# Tuning a nanobody against a RelE/StbE toxin

The target is a bacterial type II toxin-antitoxin system mRNA interferase toxin of the RelE/StbE family.

Target sequence: MKLNWSSSYKRAFKRTVKINPDAQQKIITVMEKLSIDPFSLELKTHKLKGILENSWACAAGYDLRIIFNFVKNTETSEAEILLIDIGTHDQVY

Starting nanobody, numbered sequentially along the chain: QVQLQESGGGLVQAGGSLRLSCAASGNTISGLDMGWYRQAPGKEREFVAAILRFDIPVYADSVKGRFTISRDNAKNTVYLQMNSLKPEDTAVYYCASYDFDYWGQGTQVTVSS

Computed backbone of the complex, before any changes:
């Protein structure tokens, strides 16, 4: 499944890695798993509530969460992932 | 409280087809995110397929092109059409709701060679 980086995700990723450089490899590993099997139980993928009701979150290590949406590619009709944000549990919840 | 009941499992020869149903009661599934998982004996439960809001389907690579997930809102039911079945598809199949964090009780699918 294709991952699409939003501008907000690019900024959040850079900030997160600057604060905790050790997290970079774990985040990349989780993103690879997300692209292959987004509903793998190890990712703890779950639907968000409240103002983020139509978005999803998965665990990215170091108390981090990746926030994303599923989108449909208009040309192929295939599902793709739009990466929205990354942060600690308190920052994204 | 939503209740999920799977049905349509059984014994089938390799290359055959089955259609699984997940009937929901206690709430409508219209506009909800629903999925199918499976668990073979001695293995961890694994993702099979999901049908998301706006009827966006998501498939595990191992079933893509062989399985089709769909929804009938009038019957409050999610379907999993399984074609070209293989012995490795043998498992208990579970319906799940991502909105309620709830699993059905499962239906056994056995694919013989």
């Amino acid at each position: 499944m294709k991952l699409n980086w939003s501008s907000s995700y690019k900024r959040a990723f850079k900030r997160t890695v600057k604060i905790n450089p050790d997290a970079q490899q774990k985040i990349i590993t989780v993103m690879e798993k997300l692209s292959i099997d987004p509903f793998s139980l190890e990712l703890k993928t779950h639907k968000l509530k409240g103002i983020l009701e139509n978005s999803w979150a998965c665990a990215a290590g170091y108390d981090l969460r990746i926030i994303f949406n599923f989108v449909k590619n208009t040309e192929t009709s295939e599902a793709e992932i739009l990466l929205i944000d990354i942060g600690t549990h308190d920052q994204v919840y | 409280q939503v209740q999920l009941q799977e049905s349509g499992g059984g014994l089938v020869q390799a290359g055959g087809s089955l259609r699984l149903s997940c009937a929901a009661s206690g709430n409508t599934i219209s506009g909800l995110d629903m999925g199918w998982y499976r668990q073979a004996p001695g293995k961890e439960r694994e993702f099979v397929a999901a049908i998301l809001r706006f009827d966006i389907p998501v498939y595990a690579d191992s079933v893509k092109g062989r399985f089709t997930i769909s929804r009938d809102n009038a019957k409050n039911t999610v379907y999993l059409q399984m074609n070209s079945l293989k012995p490795e598809d043998t498992a208990v199949y579970y319906c799940a709701s991502y909105d309620f964090d709830y699993w059905g009780q499962g239906t056994q699918v056995t694919v013989s060679s």

All structures and binding changes here are computed predictions, not laboratory observations.

## D33E

How does the D33E mutant compare with the starting design, our current lead?

Result: It is predicted to bind about equally well. The binder's Asp33, in CDR1, forms a salt bridge with target Lys47 and rests against target Trp56. Glutamate keeps the charge and these contacts, so its extra length seems tolerated. The lead is unchanged.

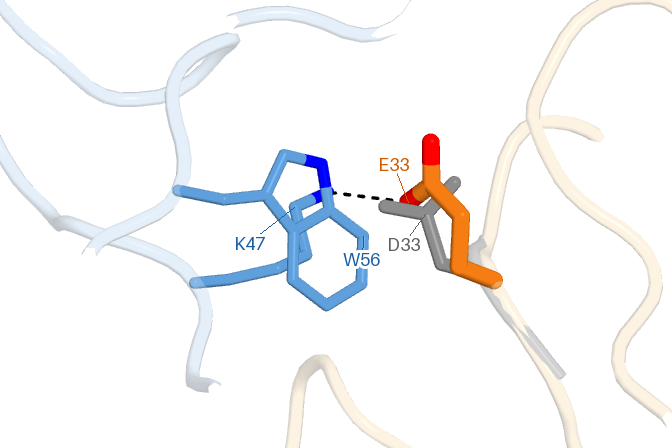
D33E beside target Lys47 and Trp56, with the old side chain gray, the new one orange and target residues blue. Throughout, dashed lines are the polar contacts of just the one model drawn; the description keeps to bonds found in a majority of the models.

## Y98W + D99R

Is Y98W + D99R affinity-enhancing, affinity-reducing or affinity-neutral?

Result: Affinity-neutral by prediction, and not kept. In CDR3, tryptophan retains Tyr98's contacts with target Phe39 and Trp56. Arginine gives up Asp99's salt bridge to target Lys47 and its backbone hydrogen bond to target Lys49. A gain could be masking a loss, but the pair cannot tell us.

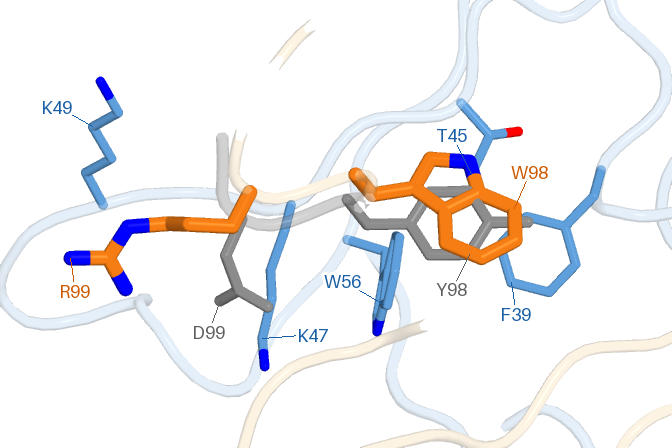
Y98W + D99R near target Phe39, Lys47, Lys49 and Trp56.

## V58P + Y98F

Which way, if any, does V58P + Y98F move binding?

Result: Downward, in the model. The binder's Val58, in CDR2, touches target Met1, Phe39 and Phe70, whereas proline reaches only Phe39. Phenylalanine at binder position 98 keeps tyrosine's partners. The thinner packing at 58 is a plausible cause, though neither mutation is isolated.

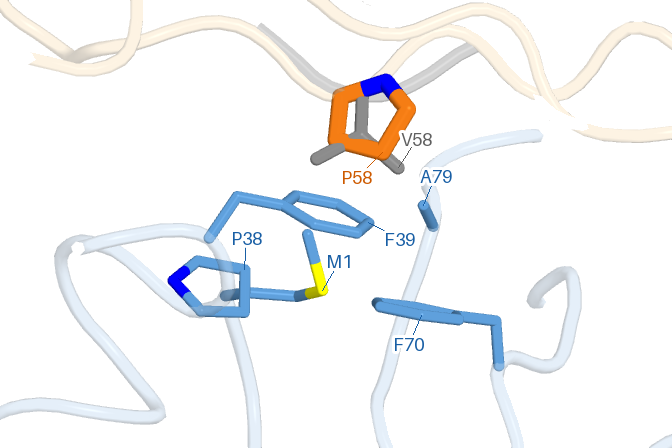
V58P near target Met1, Phe39 and Phe70.

## D33L + R53L

How does the D33L + R53L mutant bind compared with the current lead?

Result: Far more weakly, by prediction, with no reliable placement on the target. Leucine can replace neither the salt bridge from binder Asp33 to target Lys47 nor the hydrogen bond from CDR2's Arg53 to target Asn54. Either loss could matter.

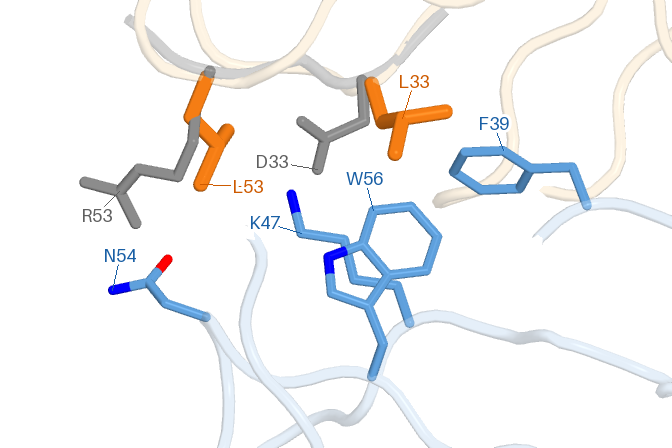
D33L + R53L laid onto the earlier design's pose, near target Lys47, Asn54 and Trp56.

## I56V + Y98V

Would you class I56V + Y98V as enhancing, reducing or neutral for affinity?

Result: Strongly reducing in the model, which finds no dependable binding arrangement. In the lead, CDR2's Ile56 lies against target Lys72, and binder Tyr98 against target Phe39 and Trp56. Both side chains shrink, and losing the ring from that aromatic patch may be especially costly.

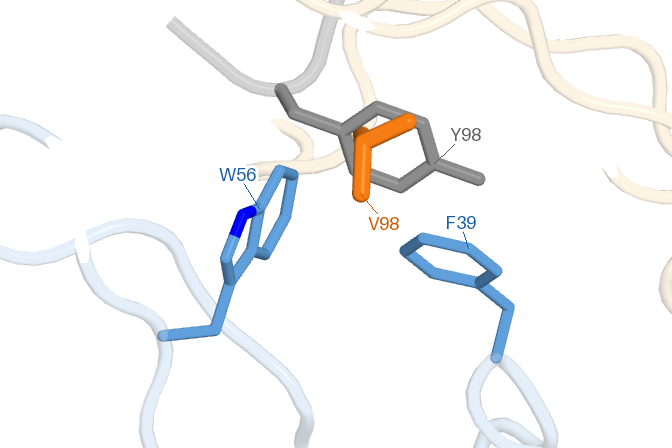
Y98V laid onto the earlier design's pose, near target Phe39 and Trp56.

## L32K + V58I

In what direction, if any, does L32K + V58I shift binding?

Result: Upward, by prediction, and this mutant becomes the current lead. CDR1 position 32 makes no lasting target contact as either residue. Binder Ile58 keeps valine's partners, target Met1, Phe39 and Phe70, and its extra carbon may fill that hydrophobic patch better.

Elsewhere, binder Ile56 reaches target Ala79 and Asp101 forms a salt bridge with target Lys49, while framework Tyr37 and Arg45 lose touch with target Leu41. The credit belongs to the pair.

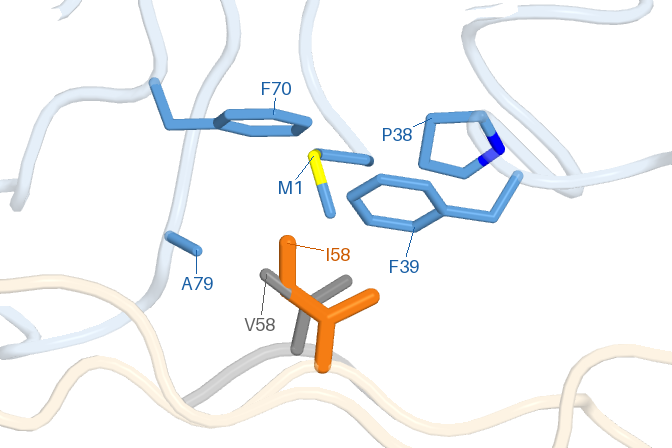
V58I near target Met1, Phe39, Phe70 and Ala79.

## S30A

How does the S30A mutant's binding compare with the current lead's?

Result: It is predicted to be much the same. Neither serine nor alanine at this CDR1 position engages the target. The binder's Tyr37 and Arg45 regain contact with target Leu41, without evident benefit, and the mutation is not kept.

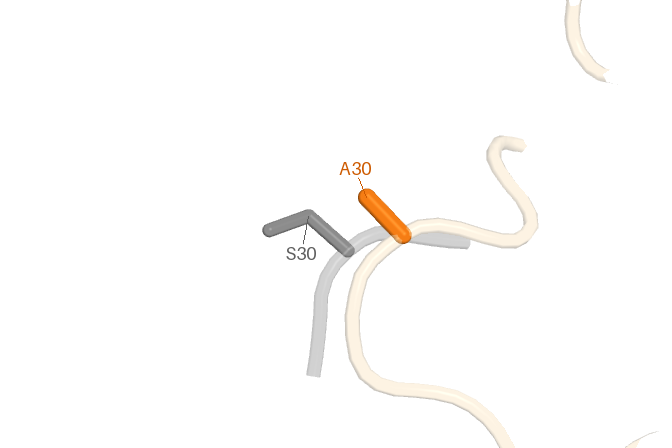
S30A, with no target residue close enough to draw.

## L52D + R53P

Does L52D + R53P enhance affinity, reduce it or leave it alone?

Result: It sharply reduces predicted affinity, and the complex cannot be modelled with confidence. Aspartate puts a charge where CDR2's Leu52 meets target Phe70. Proline removes the side chain that hydrogen-bonds to target Asn54 and restricts the binder's backbone. Either could unsettle the loop.

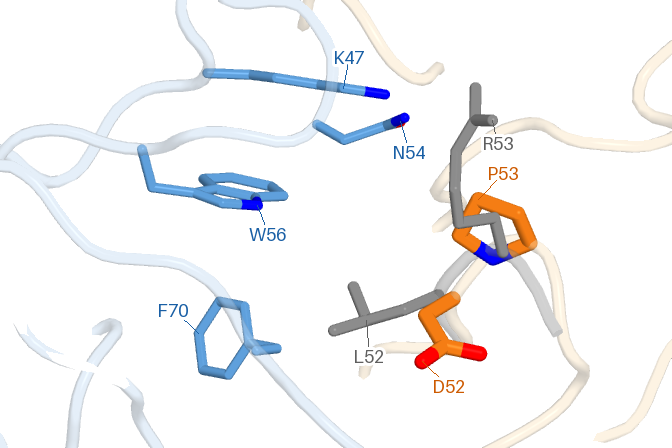
L52D + R53P laid onto the earlier design's pose, near target Asn54, Trp56 and Phe70.

## L52K + I56H

Does L52K + I56H move binding up, down or nowhere?

Result: Far down, by prediction, with no trustworthy docked structure. The lead's Leu52 touches target Phe70, and its Ile56 touches target Lys72 and Ala79, all on strands. Charged lysine and polar histidine probably suit this packing poorly, though their effects cannot be separated.

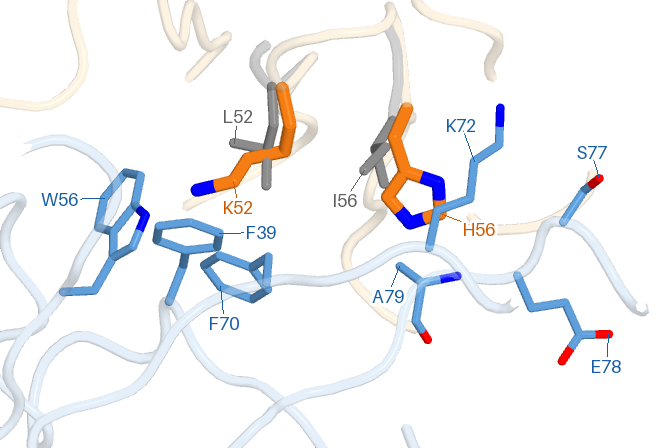
L52K + I56H laid onto the earlier design's pose, near target Phe70, Lys72 and Ala79.

## T28S

How well does the T28S mutant bind next to the current lead?

Result: About as well, the model suggests. CDR1 position 28 has no persistent target contact before or after, so removing a methyl group presumably matters little. The lead keeps threonine.

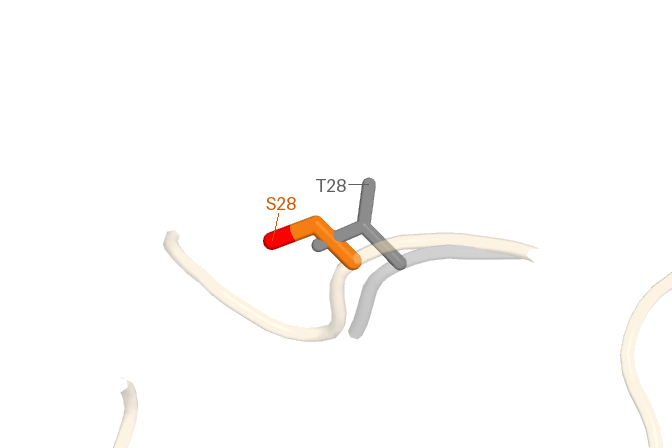
T28S, with no target residue near enough to show.

## D33P + D99Y

Which describes D33P + D99Y: affinity-enhancing, affinity-reducing or affinity-neutral?

Result: Strongly affinity-reducing by prediction, leaving the binder's position uncertain. The lead's Asp33 and Asp99 both form salt bridges with target Lys47. Neither replacement is charged, so that lysine likely loses its acidic partners. Proline may also distort CDR1.

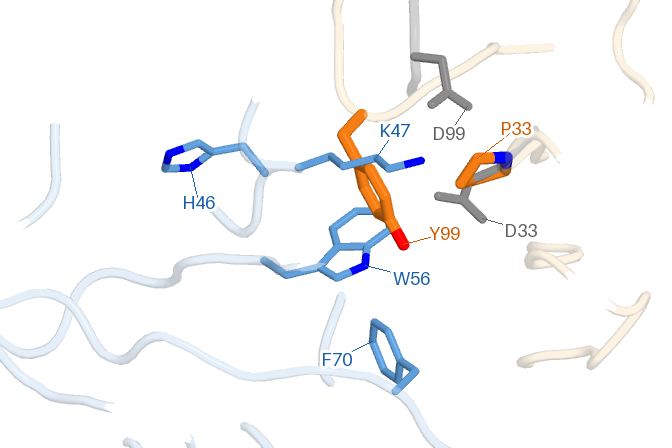
D33P + D99Y laid onto the earlier design's pose, near target Lys47 and Trp56.

## D99R

Which way, if any, does D99R alone take binding?

Result: Downward, in the prediction. Arginine makes no lasting target contact where aspartate paired with target Lys47, and like charges may repel. The binder also loses Arg53's hydrogen bond to target Asn54 and Asp101's salt bridge to target Lys49, so Asp99 stays. The earlier neutral pairing with Y98W hints that tryptophan offset this cost, although the lead was different then.

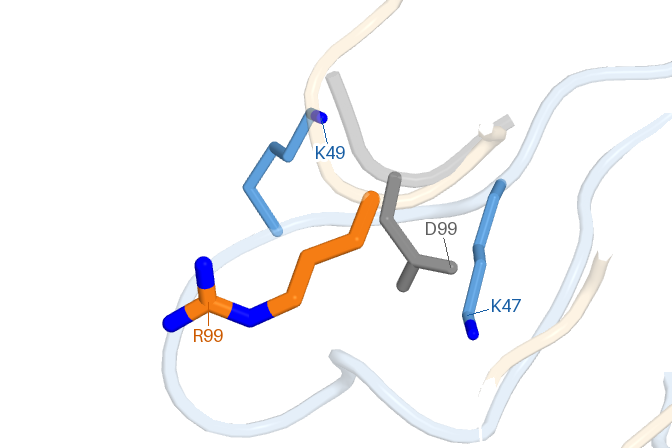
D99R near target Lys47 and Lys49.

## D33I

How does the D33I mutant bind relative to the current lead?

Result: It is predicted to bind far more weakly, and no convincing complex emerges. Isoleucine might lie against target Trp56, but it cannot pair with target Lys47. This single mutation, together with the tolerated glutamate, suggests that binder position 33 needs a negative charge.

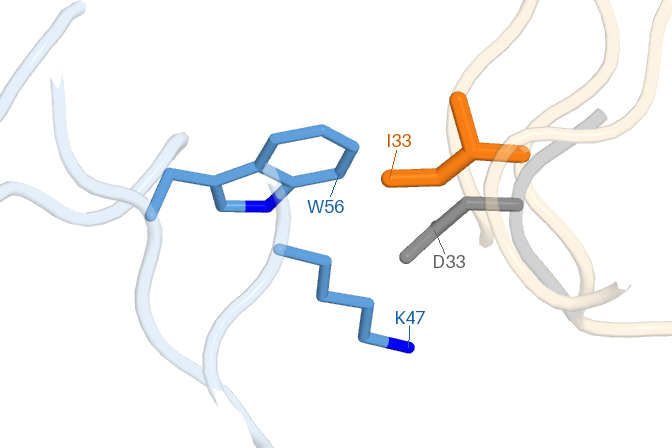
D33I near target Lys47 and Trp56.

## Y98N + D101Y

Is Y98N + D101Y enhancing, reducing or neutral for affinity?

Result: Markedly reducing in the model, which cannot settle on a binding mode. Small, polar asparagine replaces the CDR3 ring lying against target Phe39, Lys47 and Trp56, while tyrosine replaces the acid paired with target Lys49. Both losses may contribute.

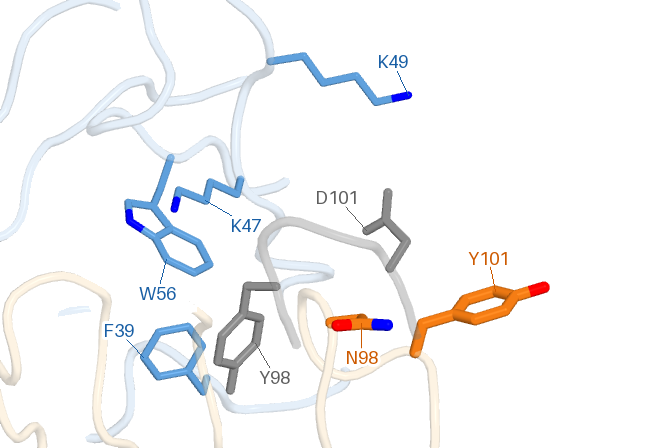
Y98N + D101Y near target Phe39, Lys47, Lys49 and Trp56.

## I56F

In what direction, if any, does I56F push binding?

Result: Downward, by prediction. Phenylalanine keeps contact with target Lys72 but trades target Ala79 for Val71. Binder Tyr98 loses touch with target Lys47, while Arg45 regains target Leu41. The ring may fit these strands less well than isoleucine, which stays.

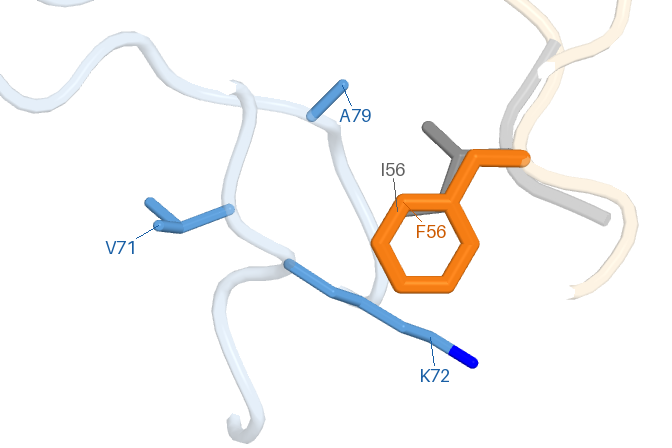
I56F near target Val71, Lys72 and Ala79.

## F54G + P57I

How does the F54G + P57I mutant bind compared with the current lead?

Result: It is predicted to bind more tightly and becomes the current lead. In CDR2, Phe54 only grazes target Lys72, whereas glycine makes a backbone hydrogen bond to it, as does neighboring Asp55. Binder Ile57 brushes target Ala79, where proline had no stable contact.

Binder Ile56 gains target Phe70 and Val71, although Ile58 loses target Phe39 and Arg53 no longer packs against target Asn54. Adding glycine and removing proline may together free the loop to settle along the target's strand.

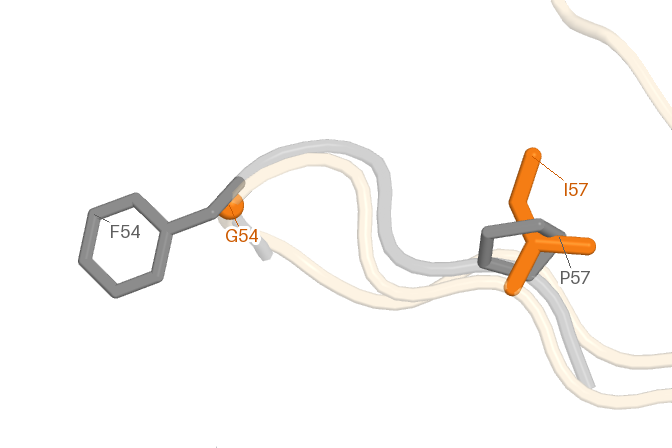
F54G + P57I, with no target residue close enough to draw.

## I57V

Would you call I57V affinity-enhancing, affinity-reducing or affinity-neutral?

Result: Affinity-neutral in the model. Either side chain at binder position 57 only skims target Ala79, so isoleucine's extra carbon appears to add little. The lead keeps Ile57.

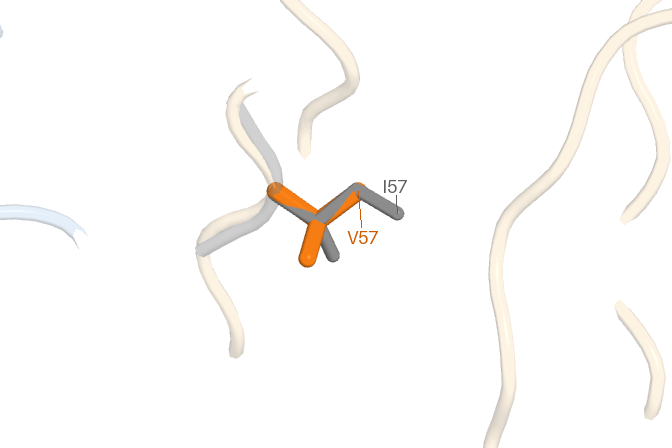
I57V, with no target residue near enough to show.

## L52R

Does L52R move binding up, down or not at all?

Result: Steeply down, by prediction, with no credible placement of the binder. The lead's Leu52 nestles among target Phe39, Trp56 and Phe70. A long, charged side chain probably cannot be accommodated there, consistent with the earlier pairs containing aspartate or lysine at this position.

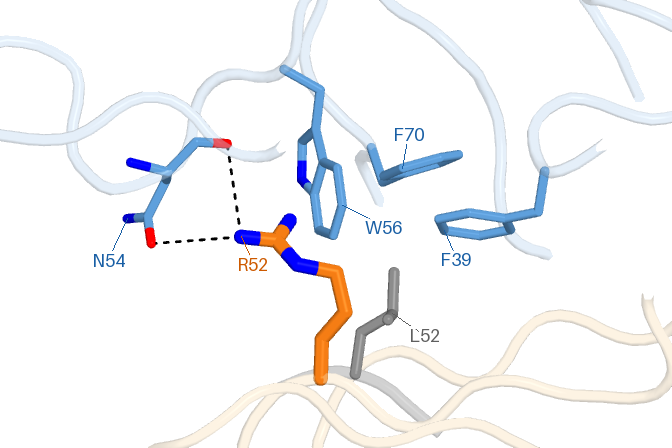
L52R near target Phe39, Trp56 and Phe70.

## Y98W

How does the Y98W mutant bind compared with the current lead?

Result: It is predicted to bind more tightly and takes over as the current lead. Tryptophan keeps tyrosine's contacts with target Phe39, Lys47 and Trp56, and framework Tyr37 regains a hydrogen bond to the backbone of target Phe39. The broader ring probably covers this patch more fully. Unlike the earlier mutant containing Y98W, this one retains binder Asp99.

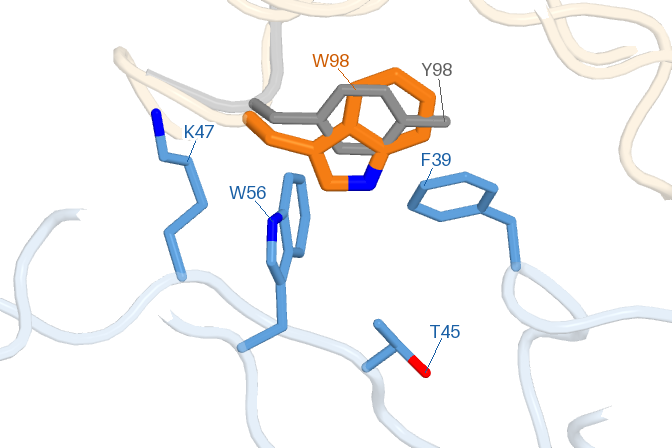
Y98W near target Phe39, Lys47 and Trp56.

## What this target wants from a binder

The best design overall carries L32K + F54G + P57I + V58I + Y98W. It is predicted to bind far better than the starting nanobody, with a confidently modelled interface.

Final sequence: QVQLQESGGGLVQAGGSLRLSCAASGNTISGKDMGWYRQAPGKEREFVAAILRGDIIIYADSVKGRFTISRDNAKNTVYLQMNSLKPEDTAVYYCASWDFDYWGQGTQVTVSS

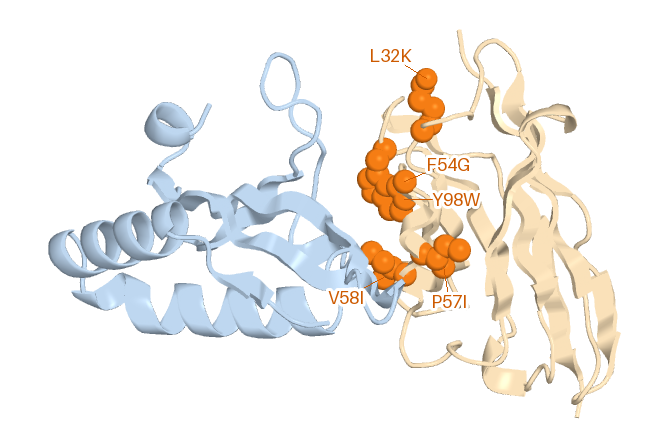
The final complex, with the target pale blue, the binder pale orange and side chains that differ from the start as orange spheres.

The predictions favor hydrophobic cover for the target's Phe39, Trp56 and Phe70. The binder supplies it with leucine at 52 and a large aromatic at 98, where tryptophan does best among the residues tried. Its framework adds Phe47 against target Phe39, and Tyr37, Arg45 and Trp103 against the helical target residue Leu41, though none of these is mutated here.

They also favor acids around the target's loop residue Lys47: aspartate or glutamate at binder position 33, and aspartate at 99. Binder Arg53 hydrogen-bonds to target Asn54, but its importance is never tested alone.

Along the target's strands, the favored CDR2 has isoleucine at 56 and 58, with glycine at 54 bonding through its backbone to target Lys72. Binder position 57 accepts isoleucine or valine. The mutations at 54 and 57 earn their predicted gain as a pair, as do those at 32 and 58, while small changes at 28 and 30 make little difference.

The predictions argue against removing the acid at binder position 33, reversing the charge at 99, placing a charge at 52 or putting phenylalanine at 56. Small side chains at 98 also look unfavorable, though that evidence comes only from paired mutations.